The target is a DUF86 domain-containing protein from the Terrabacteria group.

Target sequence: MAKLINIFLDEILTTIRKISELLKDKTLDDFKSNYHVVENVIKYLNIISEAARHVPDEVKQEFNGIPWEELINLRNIENNPEHLNLVWNIATNKLTEISAIIEEVLN

Starting antibody Fv, numbered sequentially along each chain: VH: QVQLVQSGAEVKKPGASVKVSCKASGYTIDRLAIHWVRQAPGQGLEWMGRIFHLLDQIKYAPRLQDRVTMTRDTSTSTVYMELSSLRSEDTAVYYCASQRGKFYYWGQGTTVTVSS VL: DVVMTQSPLSLPVTLGQPASISCKSSQSLGSLSFNGFLNWFQQRPGQSPRRLIYQLSNRSPGVPDRFSGSGSGTDFTLKISRVEAEDVGVYYCLQTLLNPRLFGQGTRLEIK

Backbone model:
Amino acid sequence: MAKLINIFLDEILTTIRKISELLKDKTLDDFKSNYHVVENVIKYLNIISEAARHVPDEVKQEFNGIPWEELINLRNIENNPEHLNLVWNIATNKLTEISAIIEEVLN
Amino acid sequence: QVQLVQSGAEVKKPGASVKVSCKASGYTIDRLAIHWVRQAPGQGLEWMGRIFHLLDQIKYAPRLQDRVTMTRDTSTSTVYMELSSLRSEDTAVYYCASQRGKFYYWGQGTTVTVSS
Amino acid sequence: DVVMTQSPLSLPVTLGQPASISCKSSQSLGSLSFNGFLNWFQQRPGQSPRRLIYQLSNRSPGVPDRFSGSGSGTDFTLKISRVEAEDVGVYYCLQTLLNPRLFGQGTRLEIK
């Protein structure tokens, strides 16, 4: 049980790092113009969402400062030109802060 | 509803150890994060640590980490806090606490008195 | 360590009047809304503590709506809109993000 829960939490952290590496040294315009990069970020957002769904409610309650529902709802983000500014902000700002929180809580 | 029932009062001499129990009912101890908090007479609350089986995680306050040990016994639904090398300043009421959903539960407290 | 500093430490209040308790952290609790990690506890004389407020502003079950929590960054506030006799006790803030978890020193609320 504990080993599996820690694997899901690690998957969130690892996947956020993959997003950060993929977007390293890119601008918003670079992101919006690169179909492959956008598709990979969306894929990673779905992985984060699925991992967050597997975290038990008791863990979420103990660390209820983490926005678990926002993480789960990442699966609802669409590959839609009107949403790419939102995806960029999530990927470069929000997720970085969330990973720092999860690292601190788990440490 | 969760209920946390603690062991009775203890009187100890300096240098001894004390082991306080916290028995949970109404929910499995294996899924609860159990916190320990103490309060010296006339003083504020001091967080001592947390045992959380779901994460296989025990956290101790750094100020106490060399002297405190937290353990779990699933068969009796009980968590233990053991404090060693007792000093007079360890005289306090010791509480266990846990949350489930929107509710936050406290044990009744265990008075530990350390005197010569 | 993140130190939580409460003020005032002693708060005499006239029945029916408002009360306000400040809690300040020594580090920012976030450019995120780390507000979800701030809690308030009440301890009435001779009793175990109870949680009043969780996630900055959510009242625990059974807590009257005259209690409210607010704040951001390093500055947090518990307000009681109209103090009642049953509100006598000591109030503690606690952040639950960073280890070690340090309670504020406590604010003793008393009726004048």
């Amino acid at each position: 049980m504990a080993k599996l829960i820690n694997i899901f939490l690690d998957e969130i952290l690892t996947t956020i790092r993959k997003i950060s590496e993929l977007l390293k040294d890119k601008t918003l315009d670079d992101f919006k113009s690169n179909y492959h990069v956008v598709e990979n970020v969306i894929k990673y957002l779905n992985i984060i969402s699925e991992a967050a769904r597997h975290v038990p409610d008791e863990v979420k309650q103990e660390f209820n400062g983490i926005p678990w529902e926002e993480l789960i709802n990442l699966r609802n983000i669409e590959n839609n030109p009107e949403h790419l500014n939102l995806v960029w902000n999530i990927a470069t700002n929000k997720l970085t802060e969330i990973s720092a929180i999860i690292e601190e809580v788990l440490n | 509803q969760v209920q946390l029932v603690q062991s009775g009062a203890e009187v100890k001499k300096p240098g001894a150890s004390v082991k306080v129990s916290c028995k949970a009912s109404g929910y499995t101890i294996d899924r609860l994060a159990i916190h320990w908090v103490r309060q010296a007479p006339g003083q504020g609350l001091e967080w001592m640590g947390r045992i959380f089986h779901l994460l296989d995680q025990i956290k101790y306050a750094p100020r106490l980490q060399d002297r405190v040990t937290m353990t779990r016994d699933t068969s009796t639904s009980t968590v233990y806090m053991e404090l060693s090398s007792l000093r007079s300043e360890d005289t306090a009421v010791y509480y266990c606490a846990s949350q489930r959903g929107k509710f936050y539960y406290w044990g009744q407290g265990t008075t530990v008195t350390v005197s010569s | 360590d993140v130190v939580m500093t409460q003020s005032p430490l002693s708060l005499p209040v006239t029945l029916g009047q408002p009360a306000s308790i400040s809690c300040k952290s020594s580090q920012s609790l976030g450019s995120l809304s780390f507000n979800g990690f701030l809690n308030w506890f009440q301890q009435r004389p001779g009793q175990s503590p109870r949680r009043l407020i969780y996630q900055l502003s959510n009242r625990s079950p059974g807590v009257p709506d005259r209690f409210s929590g607010s704040g951001s960054g390093t500055d947090f506030t518990l307000k009681i809109s109209r103090v009642e006799a049953e509100d006598v006790g000591v109030y503690y803030c606690l952040q639950t993000l960073l280890n070690p978890r340090l309670f504020g020193q406590g604010t003793r609320l008393e009726i004048k």

All structures and binding effects described here come from computation, not experiment.

Trial 1 makes the heavy-chain replacements F52Y, Q57L and R100F. F52 rests against target V59 and E62, Q57 hydrogen-bonds to the backbone of target L106, and R100 grazes target Q61. The combination is predicted to weaken binding greatly. No reliable binding geometry emerges, so the cause is unclear, although leucine cannot supply glutamine's side-chain hydrogen bond.

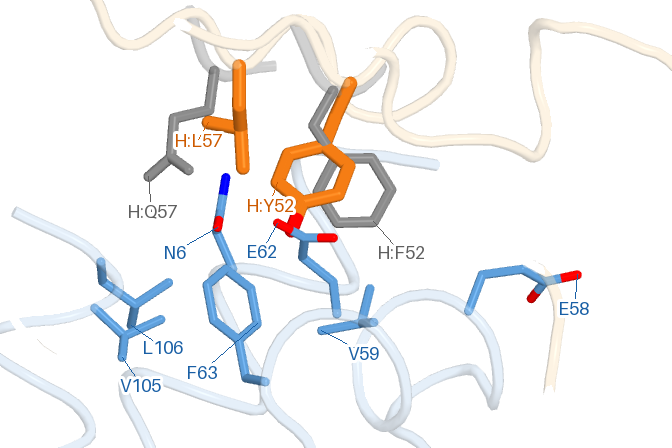
Heavy-chain F52Y and Q57L are overlaid on the earlier pose near target V59, E62 and L106, with old side chains gray, new ones orange and target residues blue. Here and below, any dashes link polar atoms that lie close in one sampled model; the text goes by what most predictions agree on, which may be fewer bonds.

Trial 2 tries heavy-chain F52W alone, enlarging the ring that lies against target V59 and E62. The modelled interaction gets weaker. Tryptophan keeps both contacts and reaches target F63, but heavy-chain L54 loses target V59, and heavy-chain L55 loses target N6 and F63. The larger ring probably crowds its neighbours.

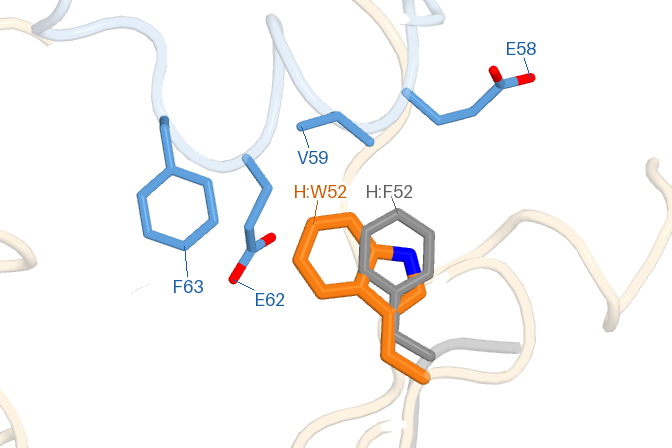
Heavy-chain F52W is shown with target V59, E62 and F63.

Trial 3 introduces heavy-chain R100P in CDR-H3, where arginine only brushes target Q61. This is predicted to strengthen binding, and the variant becomes the parent sequence, on which trials are built until another improves on it. Proline makes no lasting target contact, so any benefit is likely indirect, perhaps a stiffer loop.

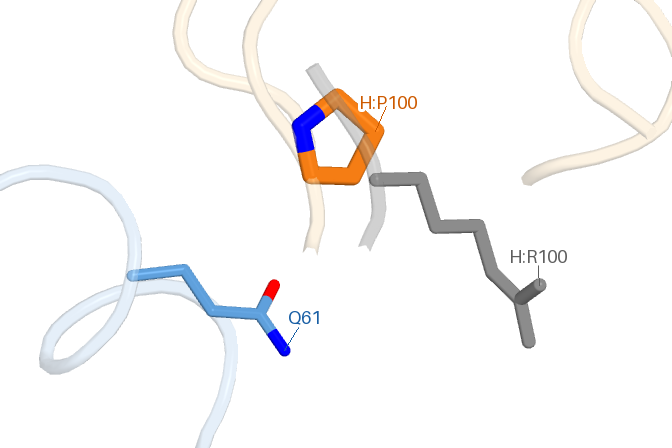
Heavy-chain R100P is shown beside target Q61.

Trial 4 makes light-chain G30Q at a CDR-L1 position with no stable target contact. The variant is expected to be a much weaker binder. Glutamine also stays off the target, while light-chain L97 loses target I101 and light-chain R101 gains a hydrogen bond to the backbone of target E62. These changes hardly explain so large an effect; the loop may need glycine's backbone freedom.

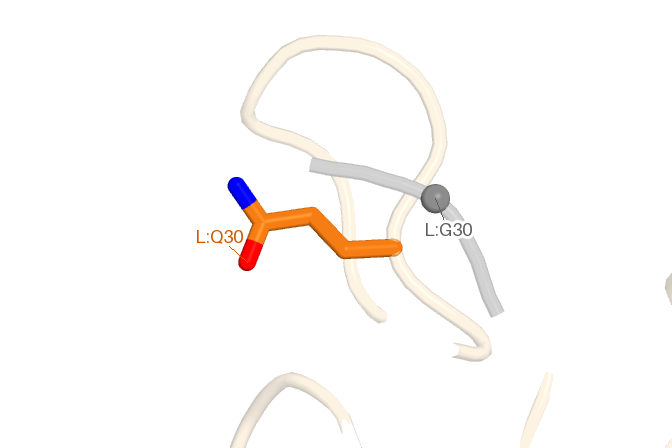
Light-chain G30Q is shown with the old binder overlaid on the new pose and no target residue close enough to draw.

Trial 5 combines heavy-chain Q57L with light-chain G30R and F37S. In the parent sequence, Q57 bonds to the backbone of target V105, G30 has no steady partner, and F37 lies against target F63, G65 and I101. The modelled interaction gets much weaker, and the antibody cannot be placed with confidence. Losing the aromatic ring, the hydrogen bond or the glycine could each contribute.

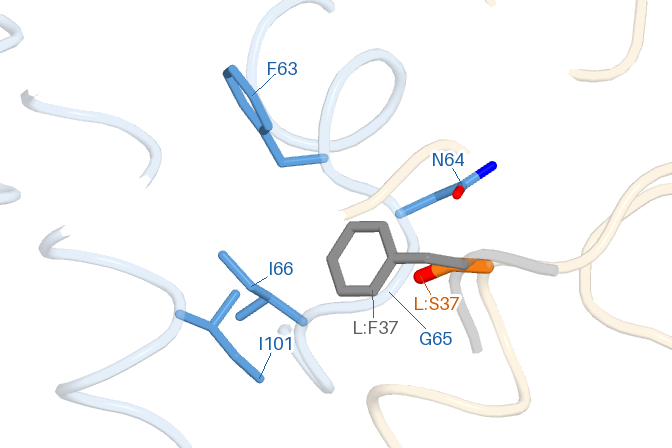
Light-chain F37S is shown with target F63, G65 and I101.

Trial 6 makes heavy-chain Y27P, D56G and K59R. Y27 lies against and hydrogen-bonds to target E58, D56 grazes target A2, and K59 bonds to the backbone of target N107. Binding is predicted to weaken greatly. The antibody docks differently, and none of the new residues holds a contact, plausibly because polar anchors at separate parts of the site are disturbed together.

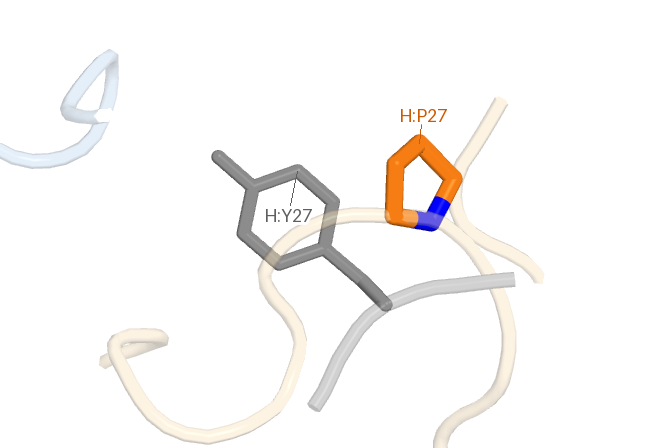
Heavy-chain Y27P is shown with the old binder overlaid on the new pose and no target residue within drawing range.

Trial 7 makes light-chain L32S, F34V and L98K. L32 brushes target E97, F34 rests on target I101, and L98 rests on target E104. The variant is expected to be a stronger binder and becomes the parent sequence. S32 has no steady contact, V34 settles against target K94 and E97, and K98 lightly touches target E104. Heavy-chain R50 and L55 also gain packing against target E62 and I5, respectively, though L55 loses its bond to target N6. A less greasy surface and an added positive charge may suit this charged helix, but no single replacement can take the credit.

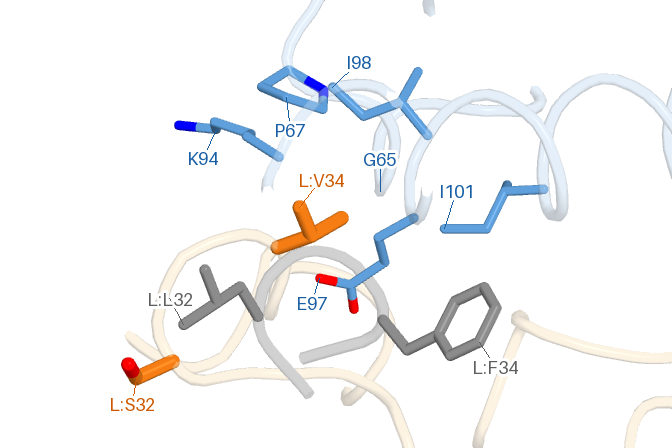
Light-chain F34V and L32S are shown near target K94, E97 and I101, with the old binder overlaid on the new pose.

Trial 8 makes light-chain S31L, L97I and R101K. S31 hydrogen-bonds to target E97 through both backbone and side chain, L97 contacts target I101, and R101 forms a salt bridge with target E62. The modelled interaction gets weaker. L31 now lies against target E97 and I101, I97 meets target E104 instead, and K101 makes no salt bridge. Light-chain S33 gains a backbone bond to target E97, but light-chain V34 loses its contacts. The gains apparently do not repay the losses, and keeping a positive charge does not guarantee keeping a salt bridge.

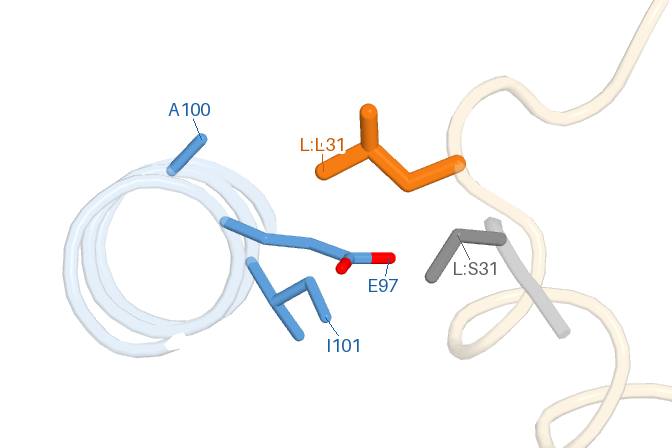
Light-chain S31L is shown with target E97, A100 and I101.

Trial 9 tests light-chain N99S, where asparagine just reaches target E104. Predicted binding is essentially unchanged, and the parent sequence stays. Serine makes the same glancing contact, which suggests a peripheral position. Light-chain R101 gains a bond to the backbone of target E62, without evident benefit.

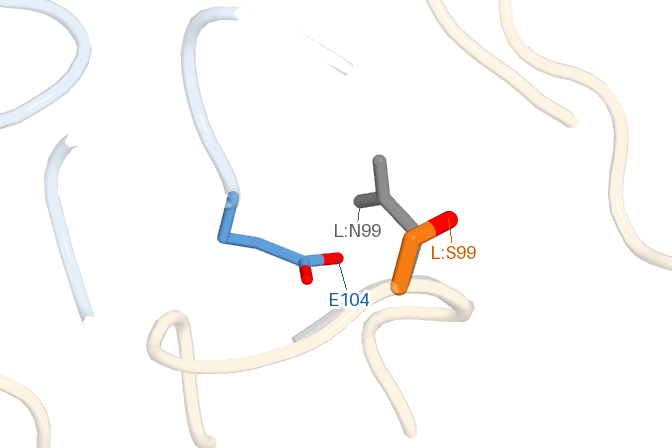
Light-chain N99S is shown beside target E104.

Trial 10 combines heavy-chain Y27R and R31H with light-chain F37S. Y27 and R31 hold target E58 by a hydrogen bond and a salt bridge, while F37 covers target G65 and I101. The set is predicted to weaken binding greatly. R27 takes over the salt bridge and H31 supplies a hydrogen bond, but S37 only skims target G65. Since target E58 remains engaged, the missing aromatic ring is a plausible cause, though it is not tested alone.

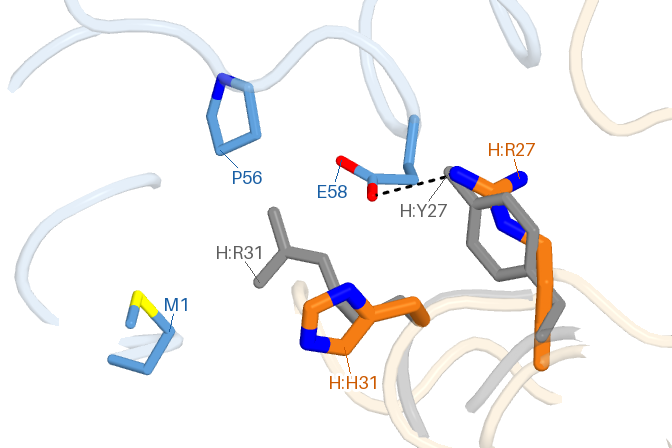
Heavy-chain R31H and Y27R are shown with target M1, P56 and E58.

Trial 11 makes heavy-chain A33K and G101D with light-chain S31P. A33 sits against target E62, G101 grazes target Q61, and S31 hydrogen-bonds to target E97. The variant is expected to be a much weaker binder. It adopts another orientation, with K33 bonding to the backbone of target E104 and V105, D101 disengaged, and P31 against target T96 and E97. Lysine may not fit alanine's space despite the nearby negative charge, and proline cannot donate serine's hydrogen bonds.

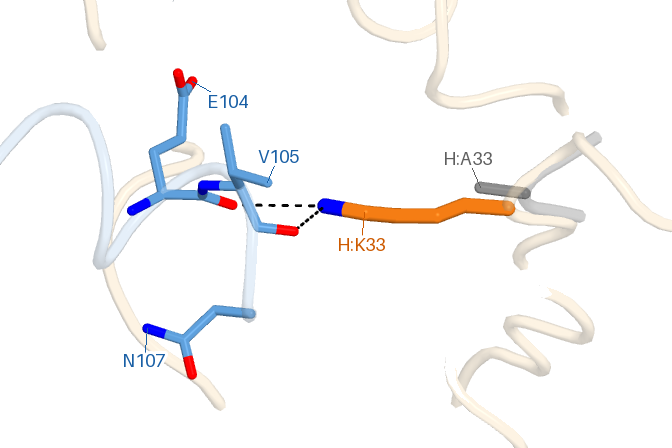
Heavy-chain A33K is shown near target E104, V105 and N107, with the old binder overlaid on the new pose.

Trial 12 combines heavy-chain T28S with light-chain L56I and N99S. T28 and L56 have no stable target contacts, and N99 brushes target E104. The modelled interaction gets stronger, and this becomes the parent sequence. The new residues add no contacts themselves. However, light-chain N35 now hydrogen-bonds to the backbone of target N64 and G65, while contacts with target M1 and I5 and a bond to target E97 disappear. A subtle reseating against the target loop may explain the gain. Because N99S alone is neutral, the other replacements or the combination probably matter.

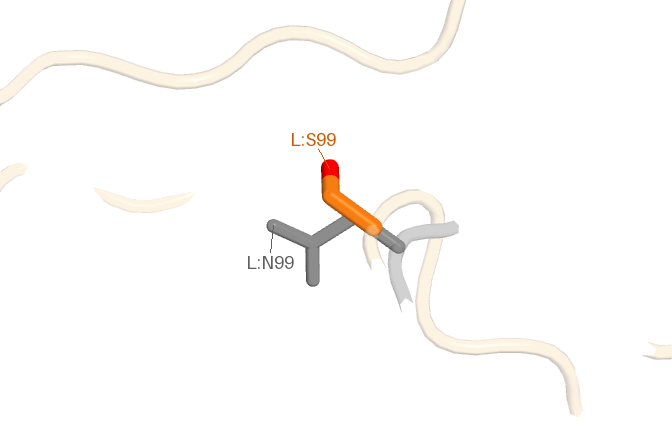
Light-chain N99S is shown with no target residue near enough to draw.

Trial 13 makes heavy-chain L55M with light-chain N35Q and K98A. L55 contacts target V59 and F63, N35 bonds along the target backbone from N64 to I66, and K98 rests against target E104. Binding is predicted to weaken greatly. The antibody shifts: M55 keeps leucine's partners, but Q35 lets go of the loop and A98 scarcely reaches target E104. Glutamine may be too long to reproduce asparagine's bonds, although the other replacements could contribute.

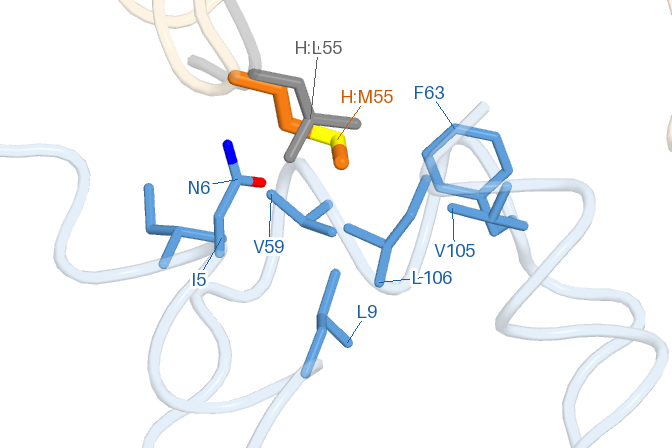
Heavy-chain L55M is shown with target I5, V59 and F63 and their neighbours.

Trial 14 tests light-chain N35L alone, replacing the amide that bonds to the target loop and lies against target G65 and P67. The variant is expected to be a weaker binder. Leucine contacts target I101 instead, and light-chain S33 loses its packing against target K94. Leucine is close to asparagine in size, so the loss suggests that well-placed hydrogen bonds matter here.

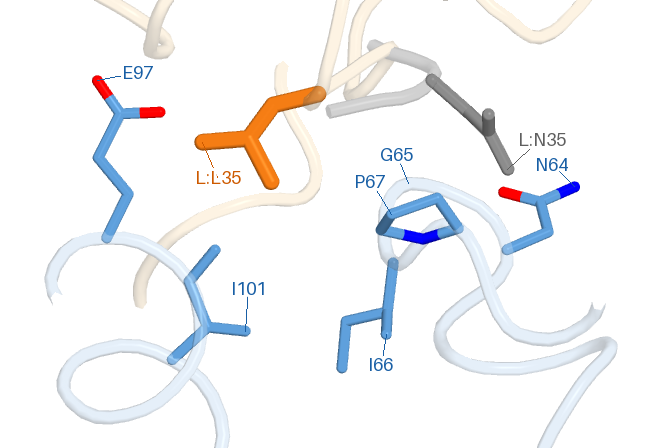
Light-chain N35L is shown with target N64 through P67 and I101.

Trial 15 combines heavy-chain Y27L with light-chain Y54D and S99N. Y27 hydrogen-bonds to target E58, framework residue Y54 grazes target N64, and S99 grazes target E104. The modelled interaction stays about the same, and the parent sequence is kept. L27 and N99 hold no contacts, but heavy-chain L32 now meets target E58. D54 bonds to target N64 as light-chain Q55 loses its own bond to that residue. These and other gains and losses seem to cancel.

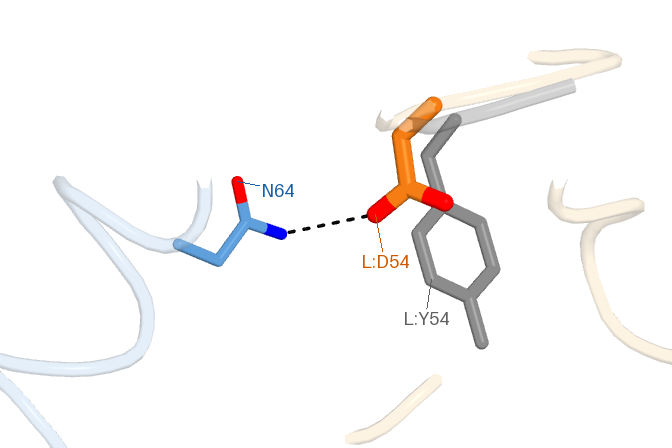
Light-chain Y54D is shown beside target N64.

Trial 16 tries heavy-chain A33H alone, where alanine's methyl group sits against target E62. The replacement is predicted to weaken binding greatly, and no dependable docking is found. The ring is probably too bulky for the spot where heavy-chain H35 and R50 and light-chain R101 converge on that glutamate.

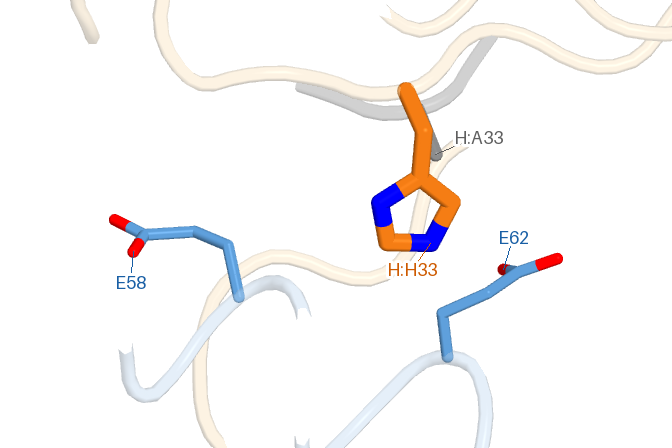
Heavy-chain A33H is shown with target E58 and E62.

Trial 17 makes heavy-chain A33N with light-chain S33V and R101L. Heavy-chain A33 and light-chain R101 both engage target E62, while light-chain S33 contacts target K94 and E97. The modelled interaction gets much weaker. The antibody shifts, leaving N33 without a partner, V33 against only target E97, and L101 brushing target N107. Heavy-chain R31 gains a salt bridge to target E62, but heavy-chain Y27 loses target E58. Disruption of the pocket around target E62 is a likely cause.

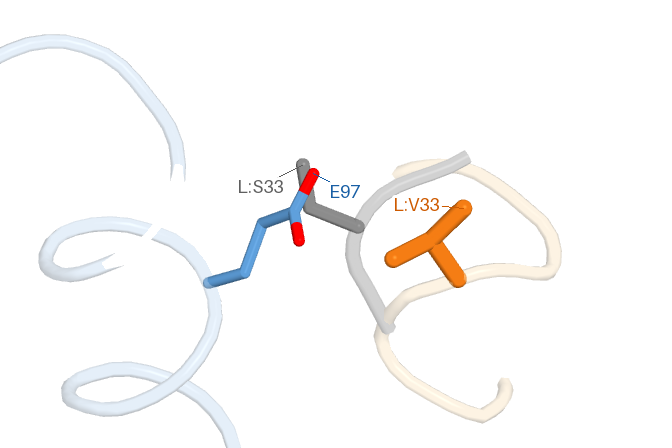
Light-chain S33V is shown near target E97, with the old binder overlaid on the new pose.

The best design overall comes from trial 12 and is expected to be a much stronger binder than the starting antibody. It carries heavy-chain T28S and R100P, and light-chain L32S, F34V, L56I, L98K and N99S. Its interface is predicted with confidence.

Final sequence: VH: QVQLVQSGAEVKKPGASVKVSCKASGYSIDRLAIHWVRQAPGQGLEWMGRIFHLLDQIKYAPRLQDRVTMTRDTSTSTVYMELSSLRSEDTAVYYCASQPGKFYYWGQGTTVTVSS VL: DVVMTQSPLSLPVTLGQPASISCKSSQSLGSSSVNGFLNWFQQRPGQSPRRLIYQISNRSPGVPDRFSGSGSGTDFTLKISRVEAEDVGVYYCLQTLKSPRLFGQGTRLEIK

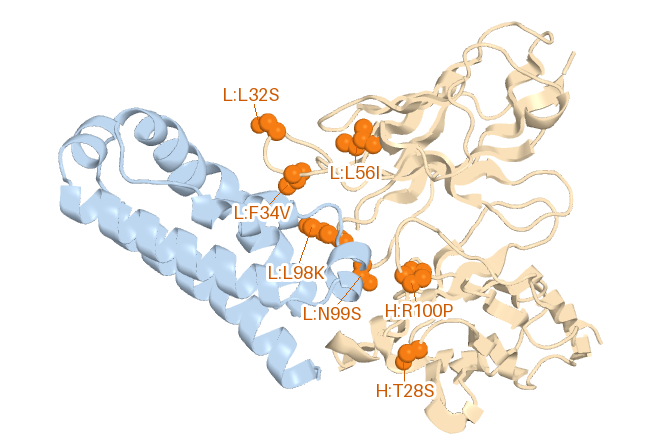
The whole final complex is shown with the target pale blue, the binder pale orange and side chains that differ from the start as orange spheres.

The predictions favor a binder that surrounds target E62 with polar and positive partners, namely heavy-chain H35 and R50 and light-chain R101, while keeping heavy-chain A33 small. Nearby, target E58 pairs with heavy-chain R31 and Y27, though the tyrosine appears replaceable in some combinations. The hydrophobic patch around target V59 and F63 suits heavy-chain F52, L54 and L55, and heavy-chain Q57 and K59 donate hydrogen bonds to the target's C-terminal backbone.

On the light-chain side, the predictions favor the short amide of N35 against the target's N64 to I66 backbone, aromatic F37 and aliphatic L97 against target I101, and a hydrogen-bonding S31 beside target E97. They disfavor added bulk at heavy-chain 33 or 52 and replacement of light-chain G30 or N35. Replacing light-chain F37 or R101 also looks risky, though that evidence comes only from combinations. The predicted gains come from keeping this core and adjusting the loop residues around it, with proline at heavy-chain 100 the only replacement shown to help by itself.